# Fitting a minibinder to PtsN

How do you cover a surface that is both greasy and charged? This site on PtsN, a PTS IIA-like nitrogen-regulatory protein from Rhodobacterales, mixes leucines and valines, which favor burial, with arginines and a lysine, whose charged tips need water or a polar partner. Our 87-residue minibinder meets it with a sheet of strands.

Target sequence: MILKPEAVRVLSAASSKKRLFHELGGIAELAYGVKQSLAVDALQERESLGPTGVGNGVALPHARLEGLDQVVGALVLLEKPIDFDAVDRQPVDLAFALFAPSDAGVEHLKALALVSRTLRNPAICAKLRANTDPATLYTIVTETQAVQAA

Starting binder: SNEYYKLKRDELLELLNKKGVNLTLKDVEKIFAFLVDSPEVEVAVLPNEEGKEFVLIEVFYITPDGKKRAVLFFRDEDGTVSIVGPN

This is the structural model for those sequences.
Amino acid sequence: MILKPEAVRVLSAASSKKRLFHELGGIAELAYGVKQSLAVDALQERESLGPTGVGNGVALPHARLEGLDQVVGALVLLEKPIDFDAVDRQPVDLAFALFAPSDAGVEHLKALALVSRTLRNPAICAKLRANTDPATLYTIVTETQAVQAA
Amino acid sequence: SNEYYKLKRDELLELLNKKGVNLTLKDVEKIFAFLVDSPEVEVAVLPNEEGKEFVLIEVFYITPDGKKRAVLFFRDEDGTVSIVGPN
């Protein structure tokens, strides 16, 4: 899975799950050239099947999209945690979105598993939450080998 | 080495037992309820350098009333089990 530096953001104005999905879709368009509305729709469709708020303030929104040739990611740290219907009923401040090619086989599952292990690690989450510089967040995540630097 | 599977219900139970994943009866009932009408389940197993394993399962299934649902199951490297969804 590829993570570009421009796909790593710290946001102060995303105040709801719907707004966060719009921000994630915008990041996907900027970084990877997919259409924002299609990325947002795909994330919302997956979320409608069951929550992707996996606990401890972490969400893992994920979806398949046309127009990708690799699994790509977006990392967002929210300065203010938001309600996300997460499994432990805690608000979310850390989201990693994954977008996979529509025909991705095991590569989607592999990417989701690697990022899930990384962001379910409390020590990694503590490091991320201690830093409001997107370049530092990018370095922390790429050093875990959950993603490939672009 | 990382392991990735597409499994049916009985194969999932065999894998979890072989890997020593300790599920509660409620966890087993949740997983089985999801697998009754699901053809396959996707499983990832990621060992660390100490041989402890992170397990991810994602299940997509259709309820009797025709609604598509998804569930995430995690077993963290410390043995903690979490089930996310469908509610």
């Amino acid at each position: 899975m590829i993570l570009k530096p421009e796909a790593v953001r710290v946001l102060s104005a995303a105040s709801s799950k719907k707004r966060l999905f719009h921000e994630l879709g915008g990041i996907a368009e900027l970084a990877y050239g997919v259409k924002q509305s299609l990325a947002v729709d795909a994330l919302q469709e997956r979320e409608s099947l069951g929550p992707t708020g996996v606990g401890n303030g972490v969400a893992l929104p994920h979806a398949r999209l046309e127009g990708l040739d690799q699994v790509v990611g977006a990392l967002v740290l929210l300065e203010k945690p938001i309600d996300f219907d997460a499994v432990d009923r805690q608000p979310v401040d850390l989201a990693f979105a994954l977008f996979a090619p529509s025909d991705a086989g095991v590569e989607h599952l592999k990417a989701l598993a690697l990022v899930s292990r990384t962001l379910r690690n409390p020590a990694i989450c503590a490091k991320l939450r201690a830093n409001t510089d997107p370049a530092t967040l990018y370095t922390i995540v790429t050093e875990t080998q959950a993603v490939q630097a672009a | 080495s990382n392991e990735y599977y597409k499994l049916k219900r009985d194969e999932l139970l065999e894998l979890l037992n072989k890997k020593g994943v300790n599920l509660t009866l409620k966890d087993v009932e949740k997983i089985f309820a999801f697998l009754v009408d699901s053809p396959e389940v996707e499983v990832a197993v990621l060992p660390n350098e100490e041989g402890k394993e992170f397990v991810l399962i994602e299940v997509f299934y259709i309820t009797p009333d025709g609604k598509k649902r998804a569930v995430l199951f995690f077993r963290d490297e410390d043995g903690t089990v979490s089930i996310v969804g469908p509610n």

All structures and binding effects here are predicted from computer models, not measured. Each step changes the template, meaning the best binder so far.

## Step 1: V84A

Owing to V84A, the complex is predicted to be neither stronger nor weaker. Val84, on the binder's fifth strand, rests against target Pro51, Val54 and Val87. Alanine reaches only Val87, suggesting that the other contacts add little. The template keeps valine.

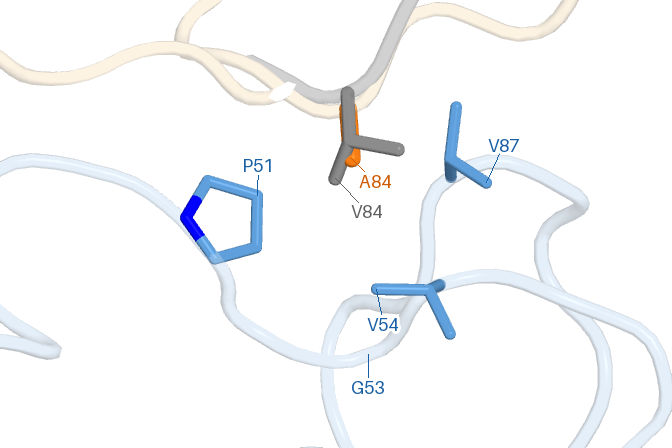
V84A near target Pro51, Gly53, Val54 and Val87, with the old side chain gray, the new one orange and target residues blue. The close-ups each come from a single predicted structure, whose polar contacts are dashed; the text follows the consensus of the predictions, so the two can differ.

## Step 2: L46W/F60V

Carrying L46W/F60V, the binder is probably weaker than the template. On its second strand, tryptophan keeps leucine's contacts with target Leu114 and Arg117 but loses Ala113. On the third, valine falls short of target Arg46 and Leu49, which phenylalanine covered. Either loss could be responsible, and both changes are dropped.

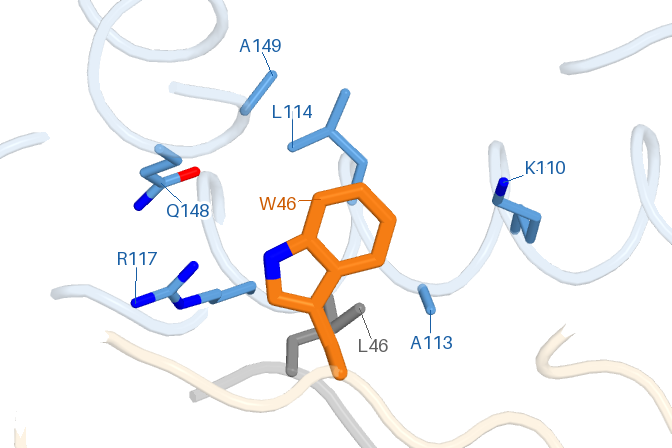
L46W beside target Ala113, Leu114 and Arg117.

## Step 3: F54D

F54D is a predicted loss for binding. The binder's Phe54, on strand three, lies across target Ala113, Ser116, Arg117 and Arg120. Aspartate forms a salt bridge with Arg117 but abandons the rest, and binder Val84 slips off target Pro51. An ion pair apparently cannot replace the ring's broad coverage, so phenylalanine stays.

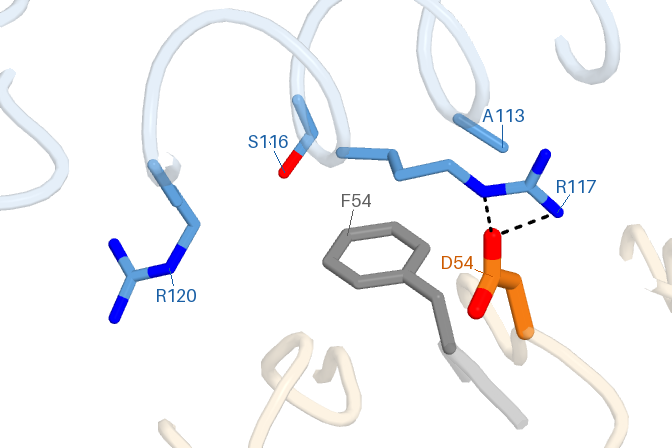
F54D facing target Ala113, Ser116, Arg117 and Arg120.

## Step 4: S82T

The modelled interaction between the target and the S82T variant benefits. Like serine, threonine hydrogen-bonds from strand five to target Arg120, and it also touches target Val87. Its extra methyl group plausibly adds nonpolar contact while preserving the polar one, although binder Phe54 loses target Ala113. S82T joins the template.

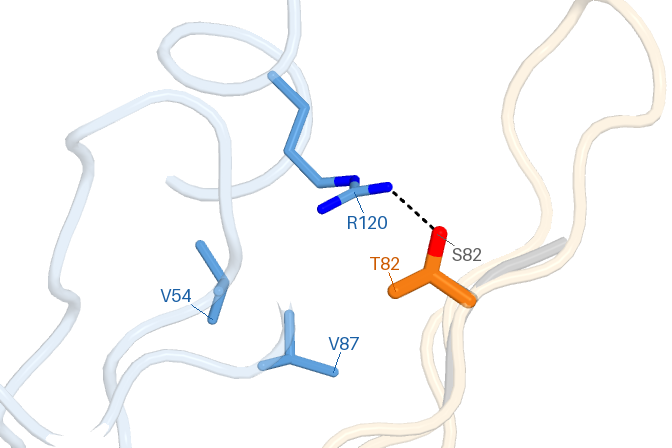
S82T among target Val54, Val87 and Arg120.

## Step 5: V84A

Predicted binding after V84A is on par with that of the new template. Alanine again gives up target Pro51 and Val54 while holding Val87. Having threonine nearby does not seem to make valine more important, and the template stays as it is.

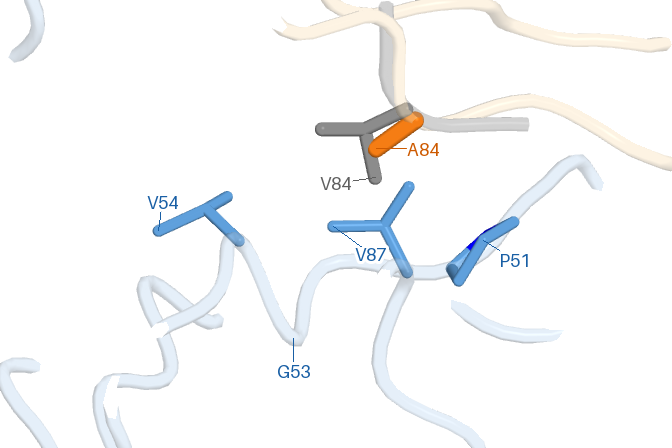
V84A beside target Pro51, Gly53, Val54 and Val87.

## Step 6: D76N

So here's the deal with the D76N variant: it is expected to bind worse. Asp76, on the binder's fourth strand, makes a salt bridge with target Arg120, which neutral asparagine reduces to a hydrogen bond. Binder Tyr4 and Thr82 also lose contacts, while Phe54 and Leu56 gain some. Since the two side chains are similar in size, charge is the likely difference. Aspartate stays.

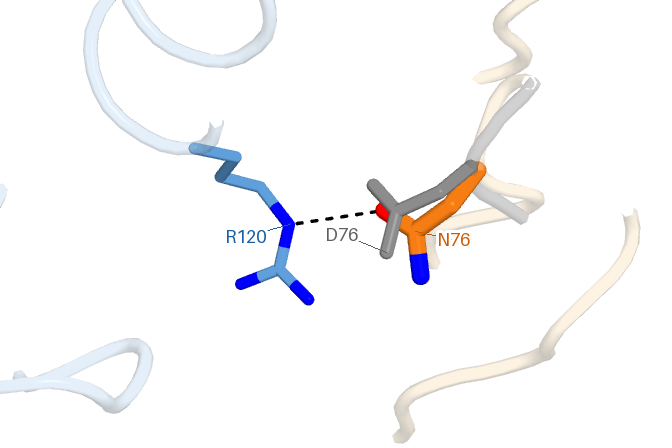
D76N next to target Arg120.

## Step 7: Y4F/A70N

With Y4F/A70N, the modelled complex holds together about as before. On strand one, phenylalanine covers target Val106, Leu109 and Lys110 just as tyrosine does, so the hydroxyl looks dispensable. On strand four, asparagine keeps alanine's contact and backbone hydrogen bond with target Leu49, and adds a hydrogen bond to target Arg46. That brings no evident net reward, and neither change is kept.

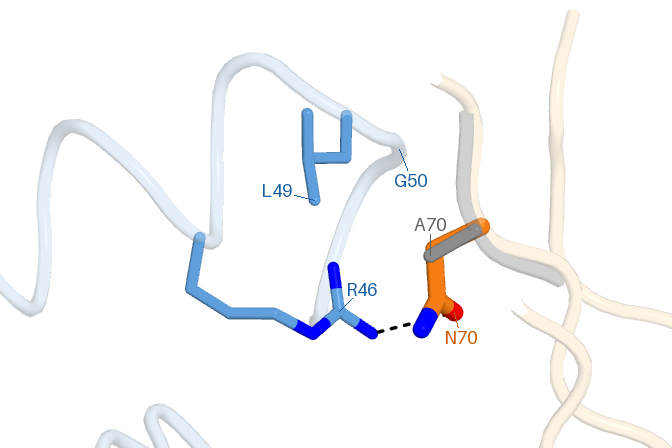
A70N near target Arg46, Leu49 and Gly50.

## Step 8: F54K/R69W

Carrying F54K/R69W, the binder probably grips less well than the template. Lysine still reaches target Ser116 and Arg117, but puts a positive charge near Arg120, where the ring used to sit. Binder position 69 only grazes target Leu49 with either side chain. Repulsion and the missing ring are plausible causes, though the changes come together and contacts shift elsewhere too. Both are discarded.

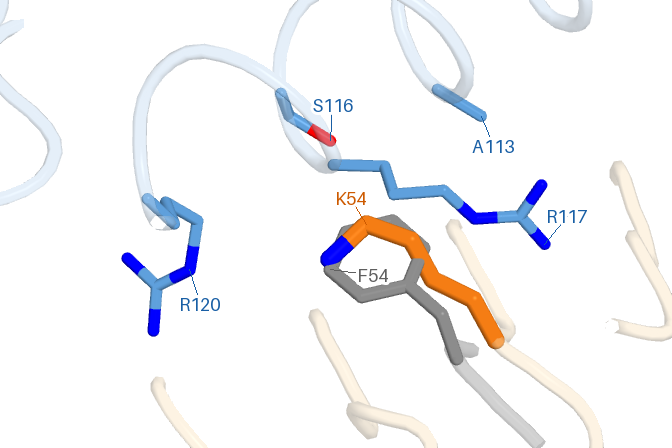
F54K facing target Ala113, Ser116, Arg117 and Arg120.

## Step 9: E42R/E58D

E42R/E58D is predicted to be binding-neutral. The binder's Glu58, on strand three, forms a salt bridge with target Arg46 and a hydrogen bond with His62; the shorter aspartate loses both. On strand two, Arg42 retains glutamate's contact with target Leu109 but brings like charge near target Arg64. The contacts don't explain why this is tolerated. The template keeps both glutamates.

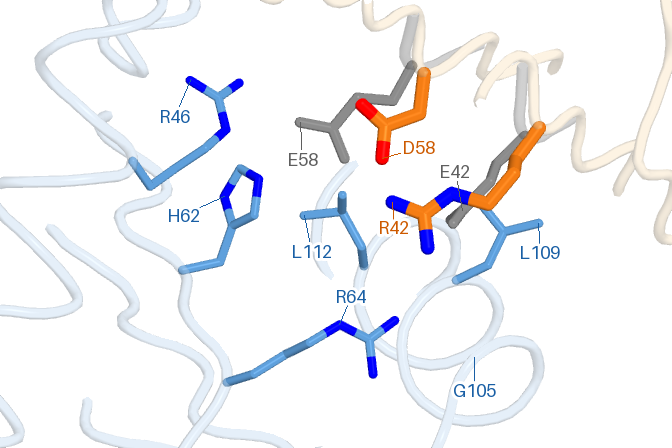
E58D and E42R with target Arg46, His62, Arg64 and Leu109.

## Step 10: F73I/I83V

The interaction between the target and the F73I/I83V variant is computed to improve. Binder position 73, on strand four, has no lasting target contact before or after, and position 83, on strand five, only brushes target Val87. Elsewhere, binder Lys68 now meets target Leu49. The smaller side chains may let the sheet settle differently, but their own contacts offer no explanation, and neither can be credited alone. Both enter the template.

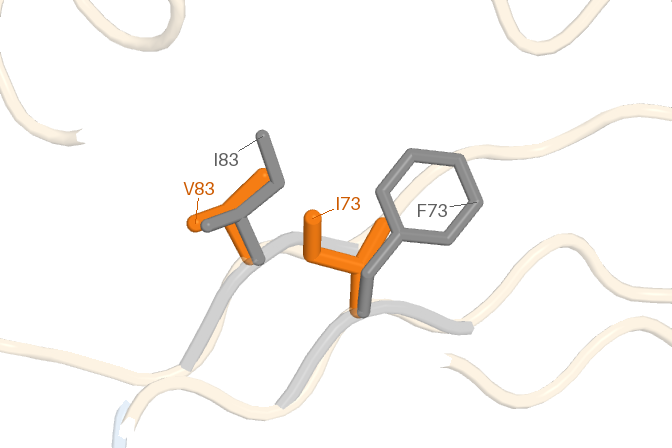
I83V and F73I, with no target residue near enough to draw.

## Step 11: A33S/V84A

Binding after A33S/V84A is expected to match the template's. Position 33, in the binder's second helix, makes no stable target contact as either residue. Ala84 only skims target Pro51, Gly53 and Val87, so valine's fuller contact again looks optional. Neither change is adopted.

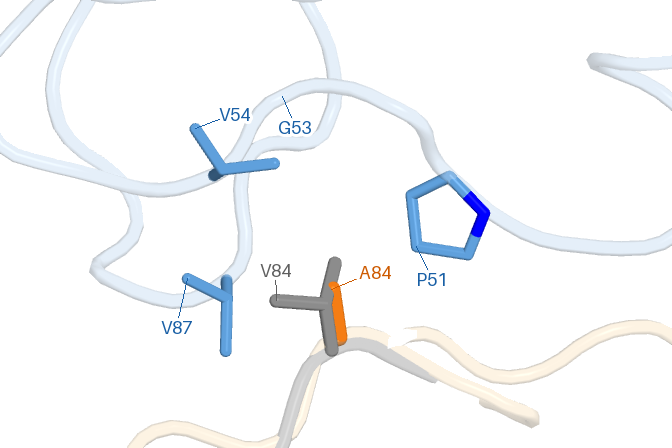
V84A near target Pro51, Gly53, Val54 and Val87.

## Step 12: T24A/F34E

Here's the deal with T24A/F34E: the variant is predicted to bind about the same. Binder position 24 sits in a loop and 34 in the second helix, and neither engages the target before or after. That may be why even swapping a ring for a charge goes unnoticed. The template is unchanged.

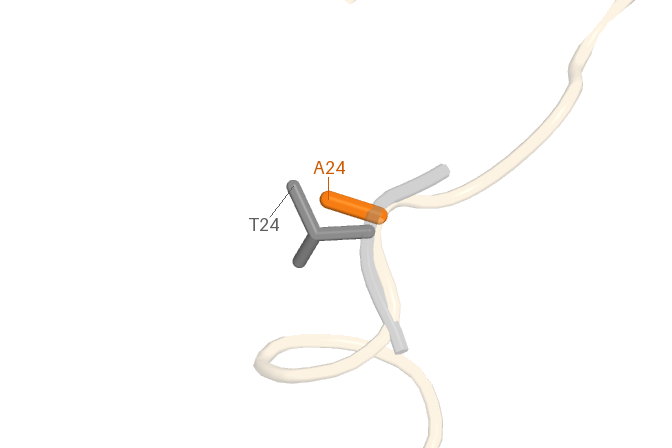
T24A, with no target residue within drawing range.

## Step 13: L56D/L72A

Owing to L56D/L72A, the predicted complex weakens drastically, and no reliable bound arrangement emerges. In the template, Leu56 on strand three nestles against target Leu112 and Ala113, while Leu72 on strand four lightly touches target Arg46, Pro51, Val54, His62 and Leu112. Burying a carboxylate is costly, and shrinking a neighbor could leave a cavity. Either might explain the result, and both leucines stay.

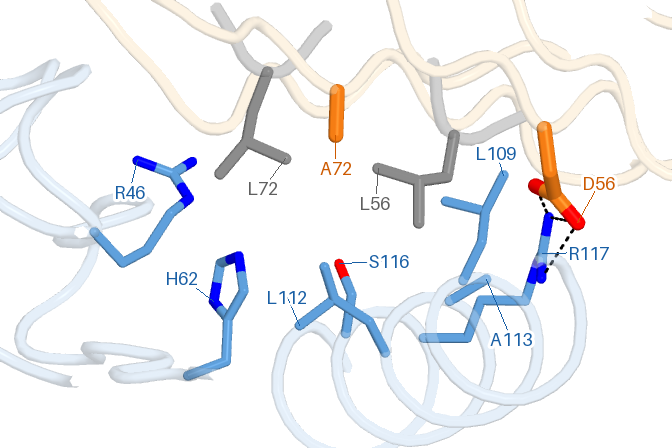
L56D and L72A with target Arg46, His62, Leu109, Leu112 and Ala113.

## Step 14: L46M/F54Y

Carrying L46M/F54Y, the binder is probably no different in strength from the template. Flexible methionine preserves leucine's contacts with target Ala113, Leu114 and Arg117. Tyrosine keeps the ring against target Ser116, Arg117 and Arg120, adding hydrogen bonds to Ser116 and the Arg117 backbone. Set beside aspartate and lysine, this suggests that the ring is what counts here. Neither change is carried forward.

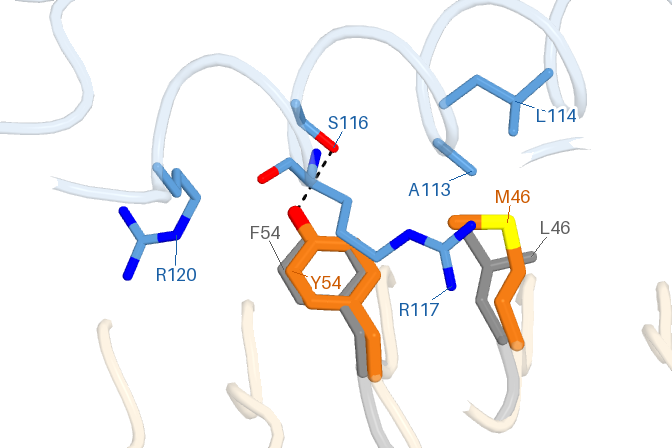
F54Y and L46M along target Ala113, Leu114, Ser116, Arg117 and Arg120.

## Step 15: V84A

V84A is neutral for computed binding. Of target Pro51, Val54 and Val87, alanine once more retains only the last, apparently at little cost. Valine remains in the template.

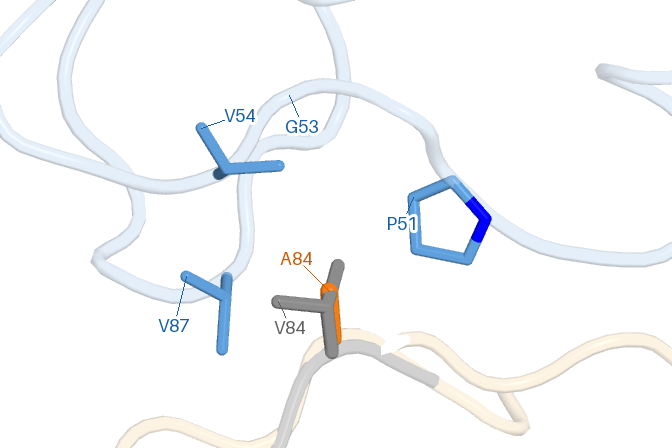
V84A alongside target Pro51, Gly53, Val54 and Val87.

## Step 16: T24A

The predicted interaction between the target and the T24A variant is unaffected. Neither threonine nor alanine in this binder loop makes steady contact with the target, consistent with step 12. Threonine stays.

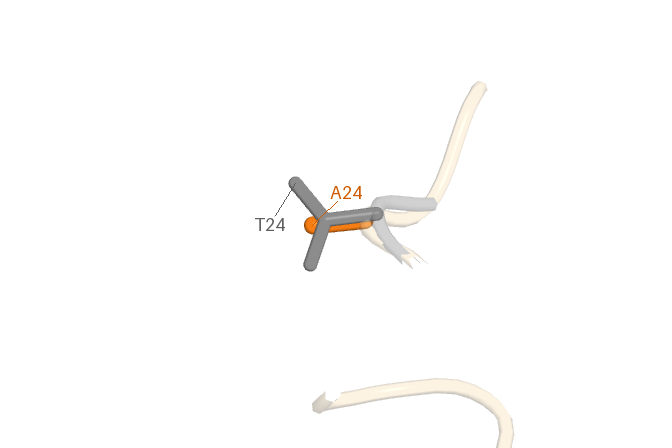
T24A, with no target residue close enough to show.

## Step 17: V43L/G85W

Modelled binding after V43L/G85W is worse than the template's. Before and after, binder position 43 on strand two just grazes target Leu109, and loop position 85 just grazes target Pro51. Meanwhile, binder Phe60 loses target Arg46, and binder Val84 loses target Val54. The added bulk, or the loss of glycine's flexibility, may shift the sheet. Both changes are dropped.

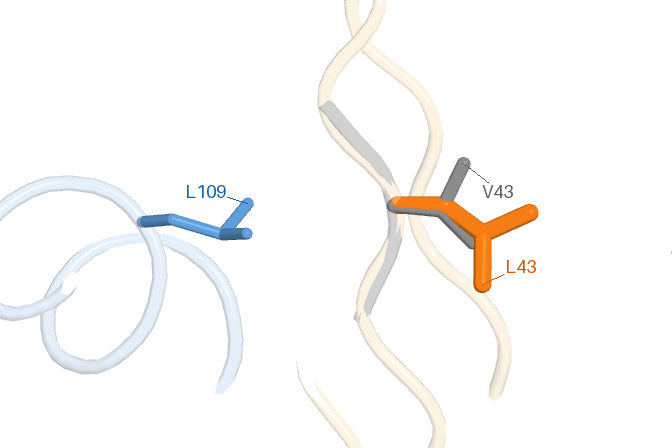
V43L next to target Leu109.

## What PtsN wants from a binder

The best design carries F73I/S82T/I83V. It is predicted to bind better than the start, with a confidently modelled interface.

Final binder: SNEYYKLKRDELLELLNKKGVNLTLKDVEKIFAFLVDSPEVEVAVLPNEEGKEFVLIEVFYITPDGKKRAVLIFRDEDGTVTVVGPN

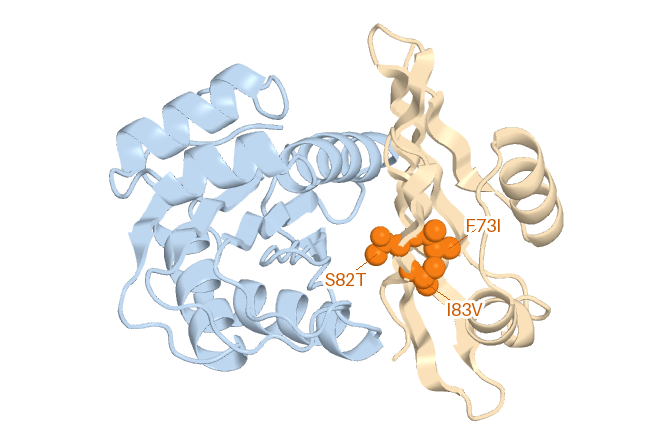
The final complex, with the target pale blue, the binder pale orange and side chains that differ from the start as orange spheres.

The predictions favor a nonpolar center, with binder Leu56 against target Leu112 and Ala113, and Leu72 nearby. They favor an aromatic ring at binder position 54, leucine or methionine at 46, and probably phenylalanine at 60, although most of this evidence comes from paired changes.

Target Arg120 is best served by a negative charge at binder position 76 and by threonine at 82, which offers both a hydroxyl and a methyl. The binder's Phe74 also lies against that arginine, its ring at position 4 covers target Leu109, and its backbone at 70 bonds to target Leu49. Binder positions 42, 58 and 84 appear more forgiving than their contacts suggest.

The predictions argue against putting either charge at binder position 54, neutralizing 76, replacing Leu56 and Leu72 with aspartate and alanine, or enlarging 43 and 85 together.